Biochemist: An aspartate juts from a loop just past a helix in this site on Flavobacterium 5-carboxymethyl-2-hydroxymuconate isomerase.

The target is: MPNFIIECSENVLRLKSADDIMQEVFNSALSTDLFTAPEIKVRINPFSHYNNGNTLSDFIHVFGYIMEGRNEEQKNNLSKAIVTKLNTILPEVKSISMNIDDFQKAGYFNCKMI

The starting antibody Fv, numbered sequentially along each chain, is: VH: QVQLQESGPGLVKPSETLSLTCTVSGGSVSNAFYNWGWIRQPPGKGLEWIGSIHYTGFTNYNPSLKSRVTISVDTSKNQFSLKMNSMTAADTAVYYCARQGRLRKGYPGHRVRTYFDYWGQGTLVTVSS VL: QSALTQPPSVSGAPGQRVAISCTGSSAVTGGGLVVHWYQQLPRTAPKLLIYGNDKRPSGVPDRFSGSQSGTSASLVITGLQPEDEADYFCQSLDNDLEAEVFGTGTKVTVL

Computed backbone of the complex, before any changes:
Amino acid sequence: MPNFIIECSENVLRLKSADDIMQEVFNSALSTDLFTAPEIKVRINPFSHYNNGNTLSDFIHVFGYIMEGRNEEQKNNLSKAIVTKLNTILPEVKSISMNIDDFQKAGYFNCKMI
Amino acid sequence: QVQLQESGPGLVKPSETLSLTCTVSGGSVSNAFYNWGWIRQPPGKGLEWIGSIHYTGFTNYNPSLKSRVTISVDTSKNQFSLKMNSMTAADTAVYYCARQGRLRKGYPGHRVRTYFDYWGQGTLVTVSS
Amino acid sequence: QSALTQPPSVSGAPGQRVAISCTGSSAVTGGGLVVHWYQQLPRTAPKLLIYGNDKRPSGVPDRFSGSQSGTSASLVITGLQPEDEADYFCQSLDNDLEAEVFGTGTKVTVL
Repeated sequence: MPNFIIECSENVLRLKSADDIMQEVFNSALSTDLFTAPEIKVRINPFSHYNNGNTLSDFIHVFGYIMEGRNEEQKNNLSKAIVTKLNTILPEVKSISMNIDDFQKAGYFNCKMI
Repeated sequence: QVQLQESGPGLVKPSETLSLTCTVSGGSVSNAFYNWGWIRQPPGKGLEWIGSIHYTGFTNYNPSLKSRVTISVDTSKNQFSLKMNSMTAADTAVYYCARQGRLRKGYPGHRVRTYFDYWGQGTLVTVSS
Repeated sequence: QSALTQPPSVSGAPGQRVAISCTGSSAVTGGGLVVHWYQQLPRTAPKLLIYGNDKRPSGVPDRFSGSQSGTSASLVITGLQPEDEADYFCQSLDNDLEAEVFGTGTKVTVL
């Protein structure tokens, strides 16, 4: 059930394709052994309008939403793996960041639970 | 078919560093769906997992060995490697490299379950004083 | 104490059925016990026999089967053959250490 939402300036997609960026985020999440491949969801949302510290410099931010129960080290390994990979494949982008939020089991439901 | 072959010295002096390389053929170390692992077996004894690496550079180590182990991958040579510092007689063992697969079925809140489907022949490393 | 405990040895005559148990500590049974099984013929590398409790890789004879219940898993060899004389290891994940662990090993002797 991990969801990774990539937000970026649209120029990032001229540097590297959306499919390639999403694939590398998928591969990096998989490498941590926290999730099985079918569980990992990745999507990308480019912005044509933004303000980055009063500039139009490029950015990437990944929102990671995962089920509760992982510890601090596991979460840090996950965000580090993804940010490190993005920095490697997009060295032109100087603003790359990620956060991880847990969602609680009590509020989670999916169609396989019916 | 994927094949793995260990290479490196068979004899290491106490306190020195072991360095082994595993060469992969018939497949690529750059496969996102596999890890690449090192396992050792002291003569006449059981198997001990040392650690594993994903081609992205992500590593996992056995906590009992973590302070003296480094695993790395060289995708251009299709190889991955083990370094183990401060060798002692207790480290005398056959060292295996292996490909590590993942189960597709998950257990929420738990790490993915993995298994070792292809193994190298093993190389004996003796630590002699 | 080992995270995965196996009997040191089992034996059987050709054609008989033998079973090897693999019993997990709380560290490996939390979240459900999942084991994989390896055969190690004398002076050779281990070979995967069973993964995910009960799945057989291509090329492994169907006289090898695996099952799991409670805190234990079992490898069963039916129609025991002389070439089955080997060491057998189970493997799982220690959830506390976040480490792969192998069982204590079982020597199968064919009488």

Structural biologist: That is target D33, which meets VH N35, R102 and V112. Every structure here is computed, and binding is inferred from those models, never measured.

Biochemist: VH N35 hydrogen-bonds to target D33, VH R104 grazes target T36 and P38, and VL V34 makes no lasting contact. Do VH N35H, VH R104E and VL V34I together reduce affinity?

Structural biologist: No, they raise predicted affinity greatly, and this variant becomes the parent. Hydrogen bonds to the target backbone appear: VH H35 to S31, VH E104 to A37, and the unchanged VH R102 to L30 and F35. The loop probably seats better, though no swap can take sole credit.

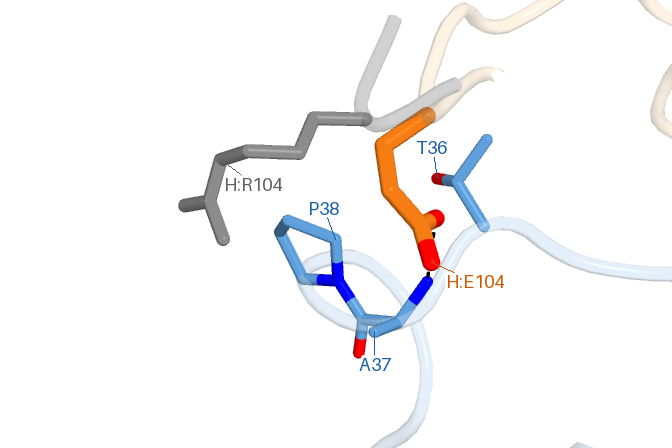
VH R104E, old side chain gray and new orange, with target T36, A37 and P38 in blue. These views use one predicted model apiece and draw its polar contacts as dashes; only those that persist from model to model count as bonds in the text.

Biochemist: In CDR-H2, VH Y55 hydrogen-bonds to target E24 and N27, VH T56 touches N27, and VH F58 covers target S31, T32, N77 and A81. Suppose VH Y55I, T56I and F58I were present. Would binding be poorer?

Structural biologist: Yes, far poorer in prediction. No reliable pose emerges; perhaps isoleucines cannot replace the broad rings and their neighboring hydrogen bonds.

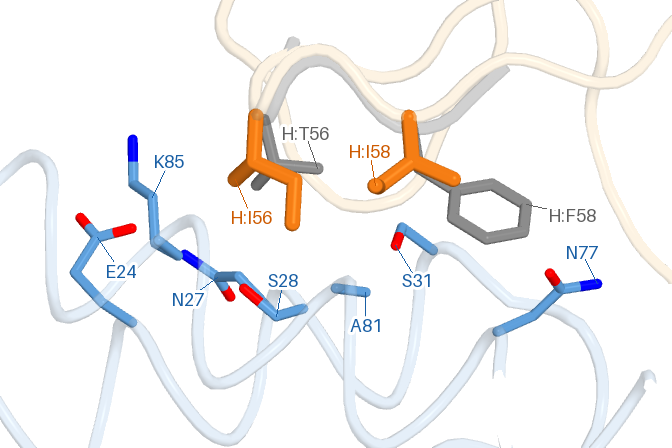
VH T56I and F58I overlaid on the parent's pose, near target N27, S31 and N77.

Biochemist: VH H35 contacts target S31, VH F58 lies against the helices, and VH R111 pairs with D33. Is the VH H35K, F58N, R111N variant predicted to bind more strongly?

Structural biologist: No, it appears comparable, so the parent stays. VH K35 picks up a D33 salt bridge, VH N58 hydrogen-bonds to S31, and VH N111 to target R70 and Q74. Gains may offset losses.

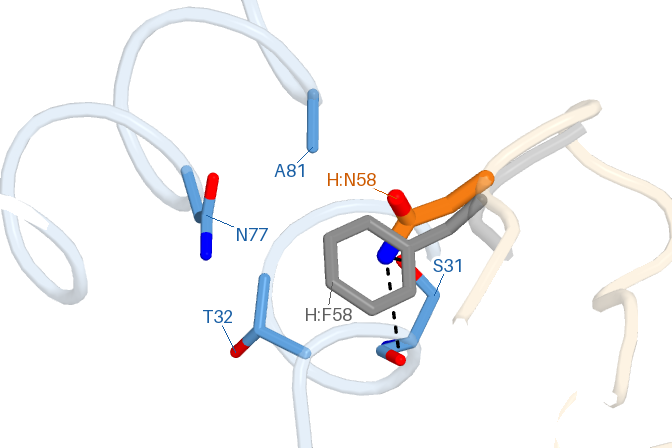
VH F58N with target S31, T32, N77 and A81.

Biochemist: VH Y55N and F58K replace both helix-facing rings, while VH G106R changes a glycine brushing target T36. I'm tempted to drop this variant. Would I miss a better binder?

Structural biologist: No, drop it; predicted binding declines steeply. Its placement is uncertain, plausibly again for want of those rings.

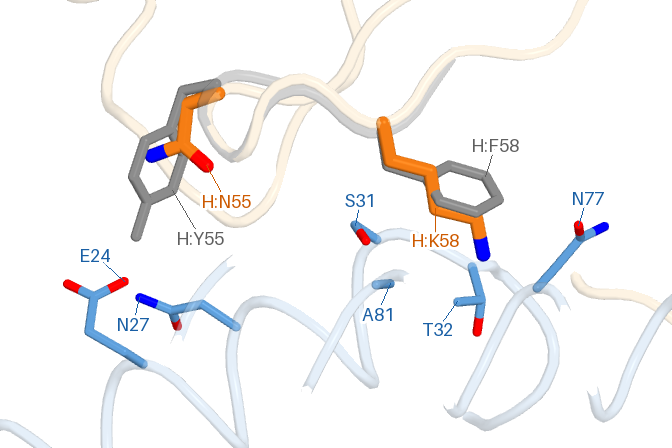
VH Y55N and F58K overlaid on the parent's pose, near target E24, N27 and S31.

Biochemist: VH R102 pairs with target D33, rests on L30 and bonds to the L30 and F35 backbones. VH K105 and G109 skim target T36 and R70, respectively. Do VH R102K, K105R and G109R reduce affinity?

Structural biologist: Yes, a large reduction is predicted. VH K102 keeps the salt bridge but loses the F35 bond and L30 packing, and VH E104 releases A37. VH R105 still skims T36, while VH R109 approaches the target's own K105. Repulsion and losing arginine's forked hydrogen-bonding group could both contribute.

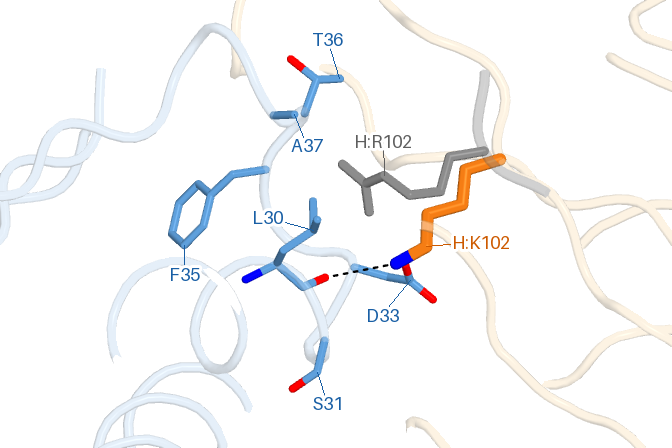
VH R102K with target L30, D33 and F35.

Biochemist: VH V112 nestles against target D33, F35 and T36, bonding backbone to backbone with D33. VL E98 hydrogen-bonds to target Q74. Suppose VH V112M and VL E98L joined VH F58D at the helices. Would binding suffer?

Structural biologist: Yes, severely, the prediction suggests. Without a dependable pose the cause is unclear, but three contact points change at once.

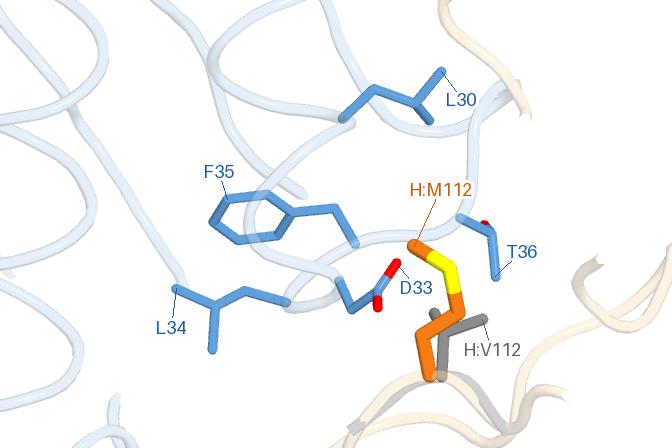
VH V112M overlaid on the parent's pose, near target D33, F35 and T36.

Biochemist: VH F33 leans on target L30 and A37, VH G109 skims R70, and VH V112 holds the loop. Is the VH F33L, G109W, V112Q variant predicted to bind more strongly?

Structural biologist: No, it appears far weaker. No convincing complex forms, possibly because nonpolar packing suffers in two places.

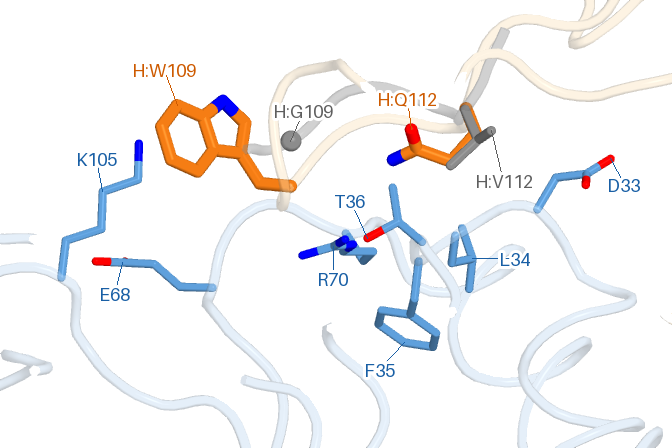
VH V112Q and G109W with target D33, F35 and R70.

Biochemist: VH F33V, F58M and G109N alter the ring on target L30, the ring across the helices and the glycine near R70. Would dropping this variant cost me a better binder?

Structural biologist: No, modelled binding declines. VH V33 hardly reaches L30, and VH M58 retains only S31. VH N109 gains hydrogen bonds to target E68 and R70, apparently too little compensation.

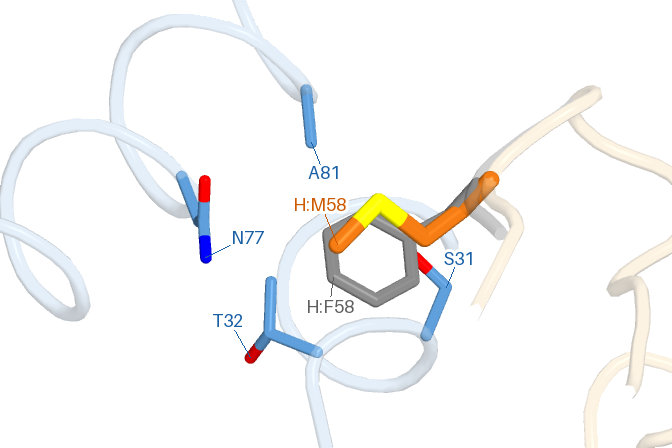
VH F58M with target S31, T32, N77 and A81.

Biochemist: VH H35 bonds to the target's S31 backbone, VH F58 spans the helices, and VH K105 grazes T36. Do VH H35K, F58Y and K105R reduce affinity?

Structural biologist: No, they raise computed affinity, making this the parent. VH K35 keeps the S31 contacts and adds a D33 salt bridge, VH Y58 preserves the ring's packing, and VH R105 remains peripheral. VH R111 also gains a bond to the target's T32 backbone. Adding charge near D33 while keeping the ring may explain it.

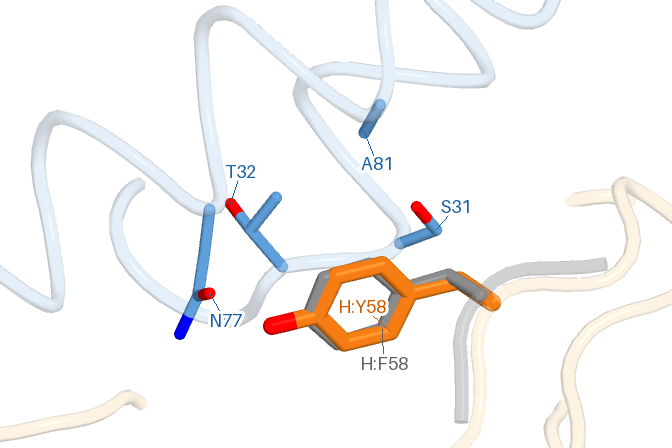
VH F58Y with target S31, T32, N77 and A81.

Biochemist: VH A32 and T56 touch target N27, and VH V112 sits against the loop. Suppose VH A32L, T56P and V112T were present. Would this be a poorer binder?

Structural biologist: Yes, a much poorer one is expected. It finds no settled position, so crowding, proline strain and added polarity are only guesses.

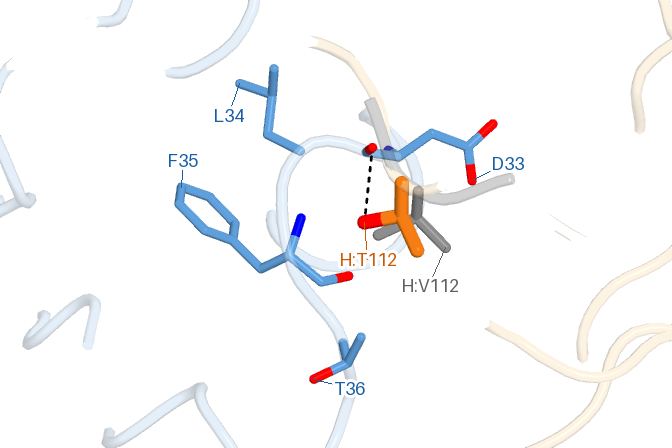
VH V112T with target D33, F35 and T36.

Biochemist: VH Y55 bonds to target E24 and N27, VH P108 brushes target K105, and VH V112 contacts the loop. Is the VH Y55L, P108R, V112A variant predicted to bind more strongly?

Structural biologist: No, far more weakly. VH L55 disengages, VH R108 stays marginal, and VH A112 keeps only its backbone bond. VH A32, F33 and K35 lose packing too, despite new contacts from VH H54 and T56, suggesting a shifted, looser fit.

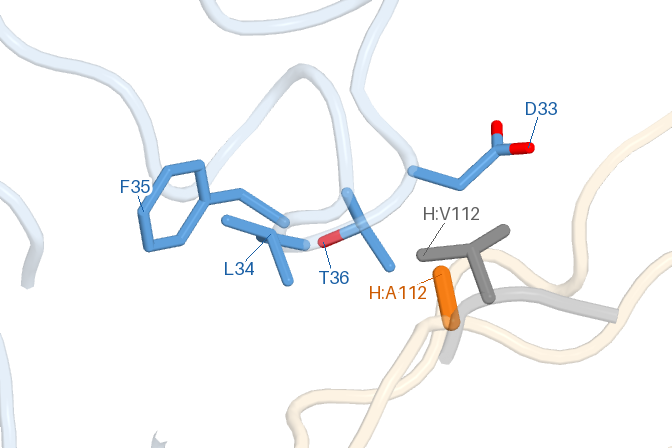
VH V112A with target D33, F35 and T36.

Biochemist: VH K35 pairs with D33, while VH R105 and G109 skim target T36 and G69. I'm tempted to skip the VH K35E, R105D, G109A variant. Would I miss an improvement?

Structural biologist: No, predicted binding falls sharply. The pose is unresolved, but glutamate would probably repel D33.

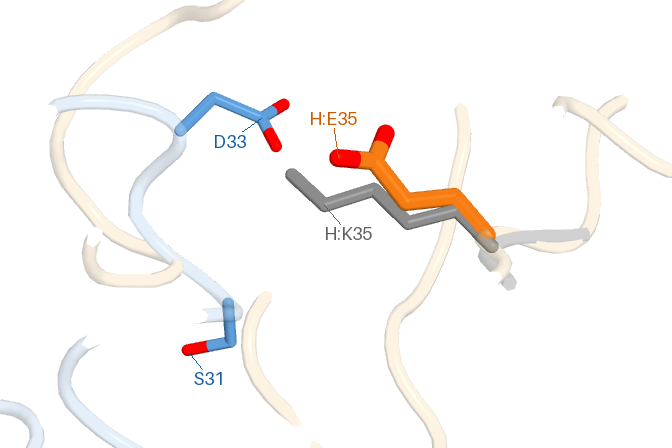
VH K35E overlaid on the parent's pose, near target S31 and D33.

Biochemist: VH A32 touches target N27, VH F33 covers L30 and A37, and VH R111 engages T32 and D33. Do VH A32I, F33L and R111H reduce affinity?

Structural biologist: Yes, heavily, by prediction. There is no trustworthy pose to inspect, though histidine, shorter and mostly neutral, seems unlikely to keep the salt bridge.

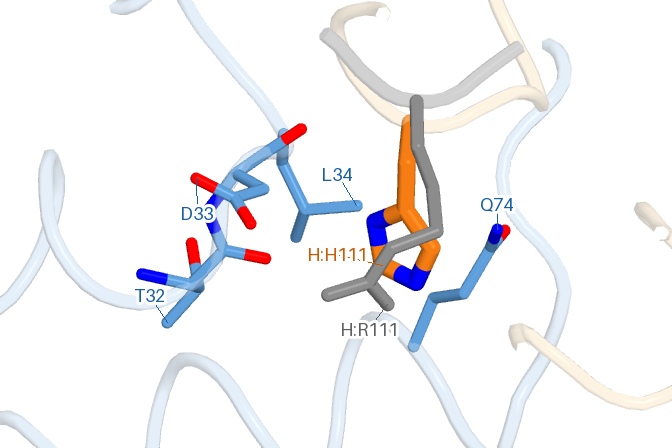
VH R111H with target T32, D33 and Q74.

Biochemist: Suppose that same VH R111H at D33 came with VH A32W beside target N27 and VH Y58Q over the helices. Would binding be poorer?

Structural biologist: Yes, far poorer as modelled. Docking is again uncertain; added bulk, the missing ring or lost charge could each matter.

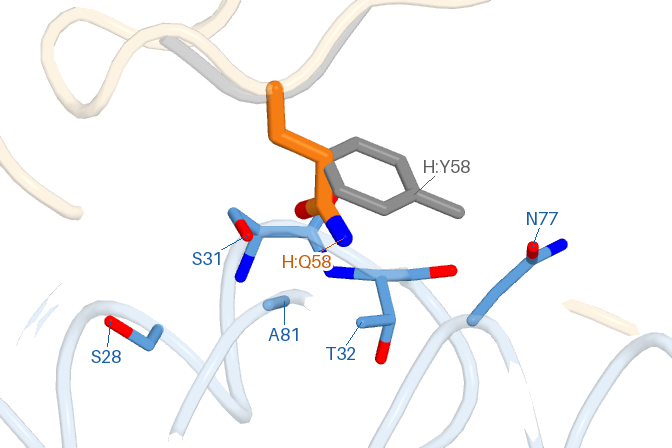
VH Y58Q overlaid on the parent's pose, near target S31, T32, N77 and A81.

Biochemist: VH N60 lightly touches target D33, VH R105 grazes T36, and VH R111 holds T32 and D33. Is the VH N60D, R105H, R111S variant predicted to bind more strongly?

Structural biologist: No, it appears weaker. VH S111 loses both bonds, VH H105 loses touch, and VH D60 puts negative charge beside D33. Packing on target N27 also thins, while VL E98 gains contacts but nears target E73. Poorer charge matching is a likely cause.

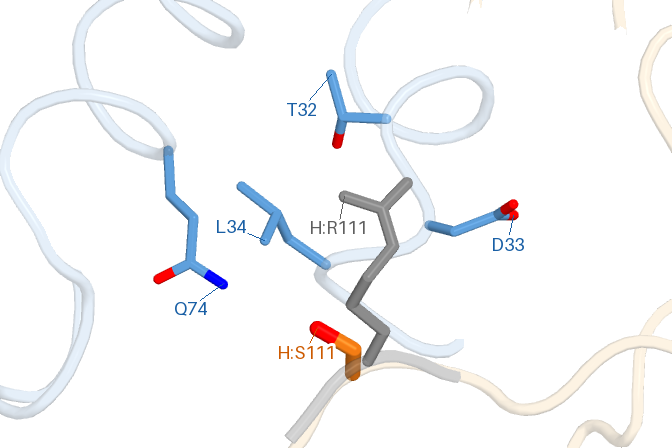
VH R111S with target T32, D33 and Q74.

Biochemist: Which design comes out best?

Structural biologist: The one carrying VH N35K, F58Y, R104E and K105R with VL V34I. It is predicted to bind far better than the start, with moderate confidence in its interface.

Its sequence is: VH: QVQLQESGPGLVKPSETLSLTCTVSGGSVSNAFYKWGWIRQPPGKGLEWIGSIHYTGYTNYNPSLKSRVTISVDTSKNQFSLKMNSMTAADTAVYYCARQGRLERGYPGHRVRTYFDYWGQGTLVTVSS VL: QSALTQPPSVSGAPGQRVAISCTGSSAVTGGGLIVHWYQQLPRTAPKLLIYGNDKRPSGVPDRFSGSQSGTSASLVITGLQPEDEADYFCQSLDNDLEAEVFGTGTKVTVL

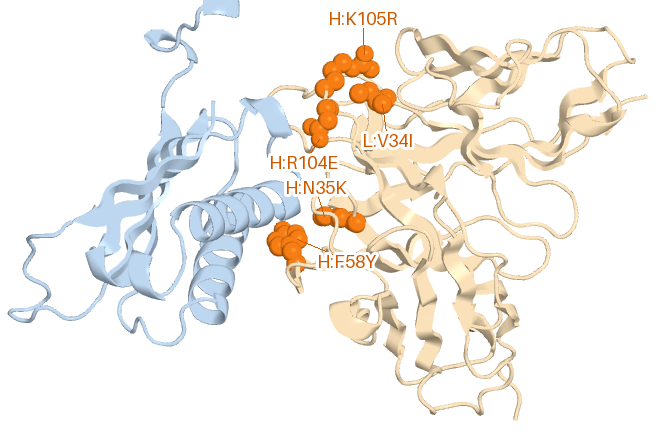
The final complex, target pale blue and binder pale orange, with side chains changed from the start as orange spheres.

Biochemist: So what does this target want?

Structural biologist: The predictions favor positive side chains around target D33: lysine at VH 35 and arginines at VH 102 and 111, all also bonding to nearby target backbone. They favor valine at VH 112 against the loop, with VH E104 reaching target A37. Along the helices they favor aromatic rings at VH 33, 55 and 58, with VH Y55 bonding to target E24 and N27.

Because the swaps come in groups, each preference is an inference. Still, the models argue against acids beside D33, bulk at VH 32, positive charge at VH 109 near target K105, and giving up the rings.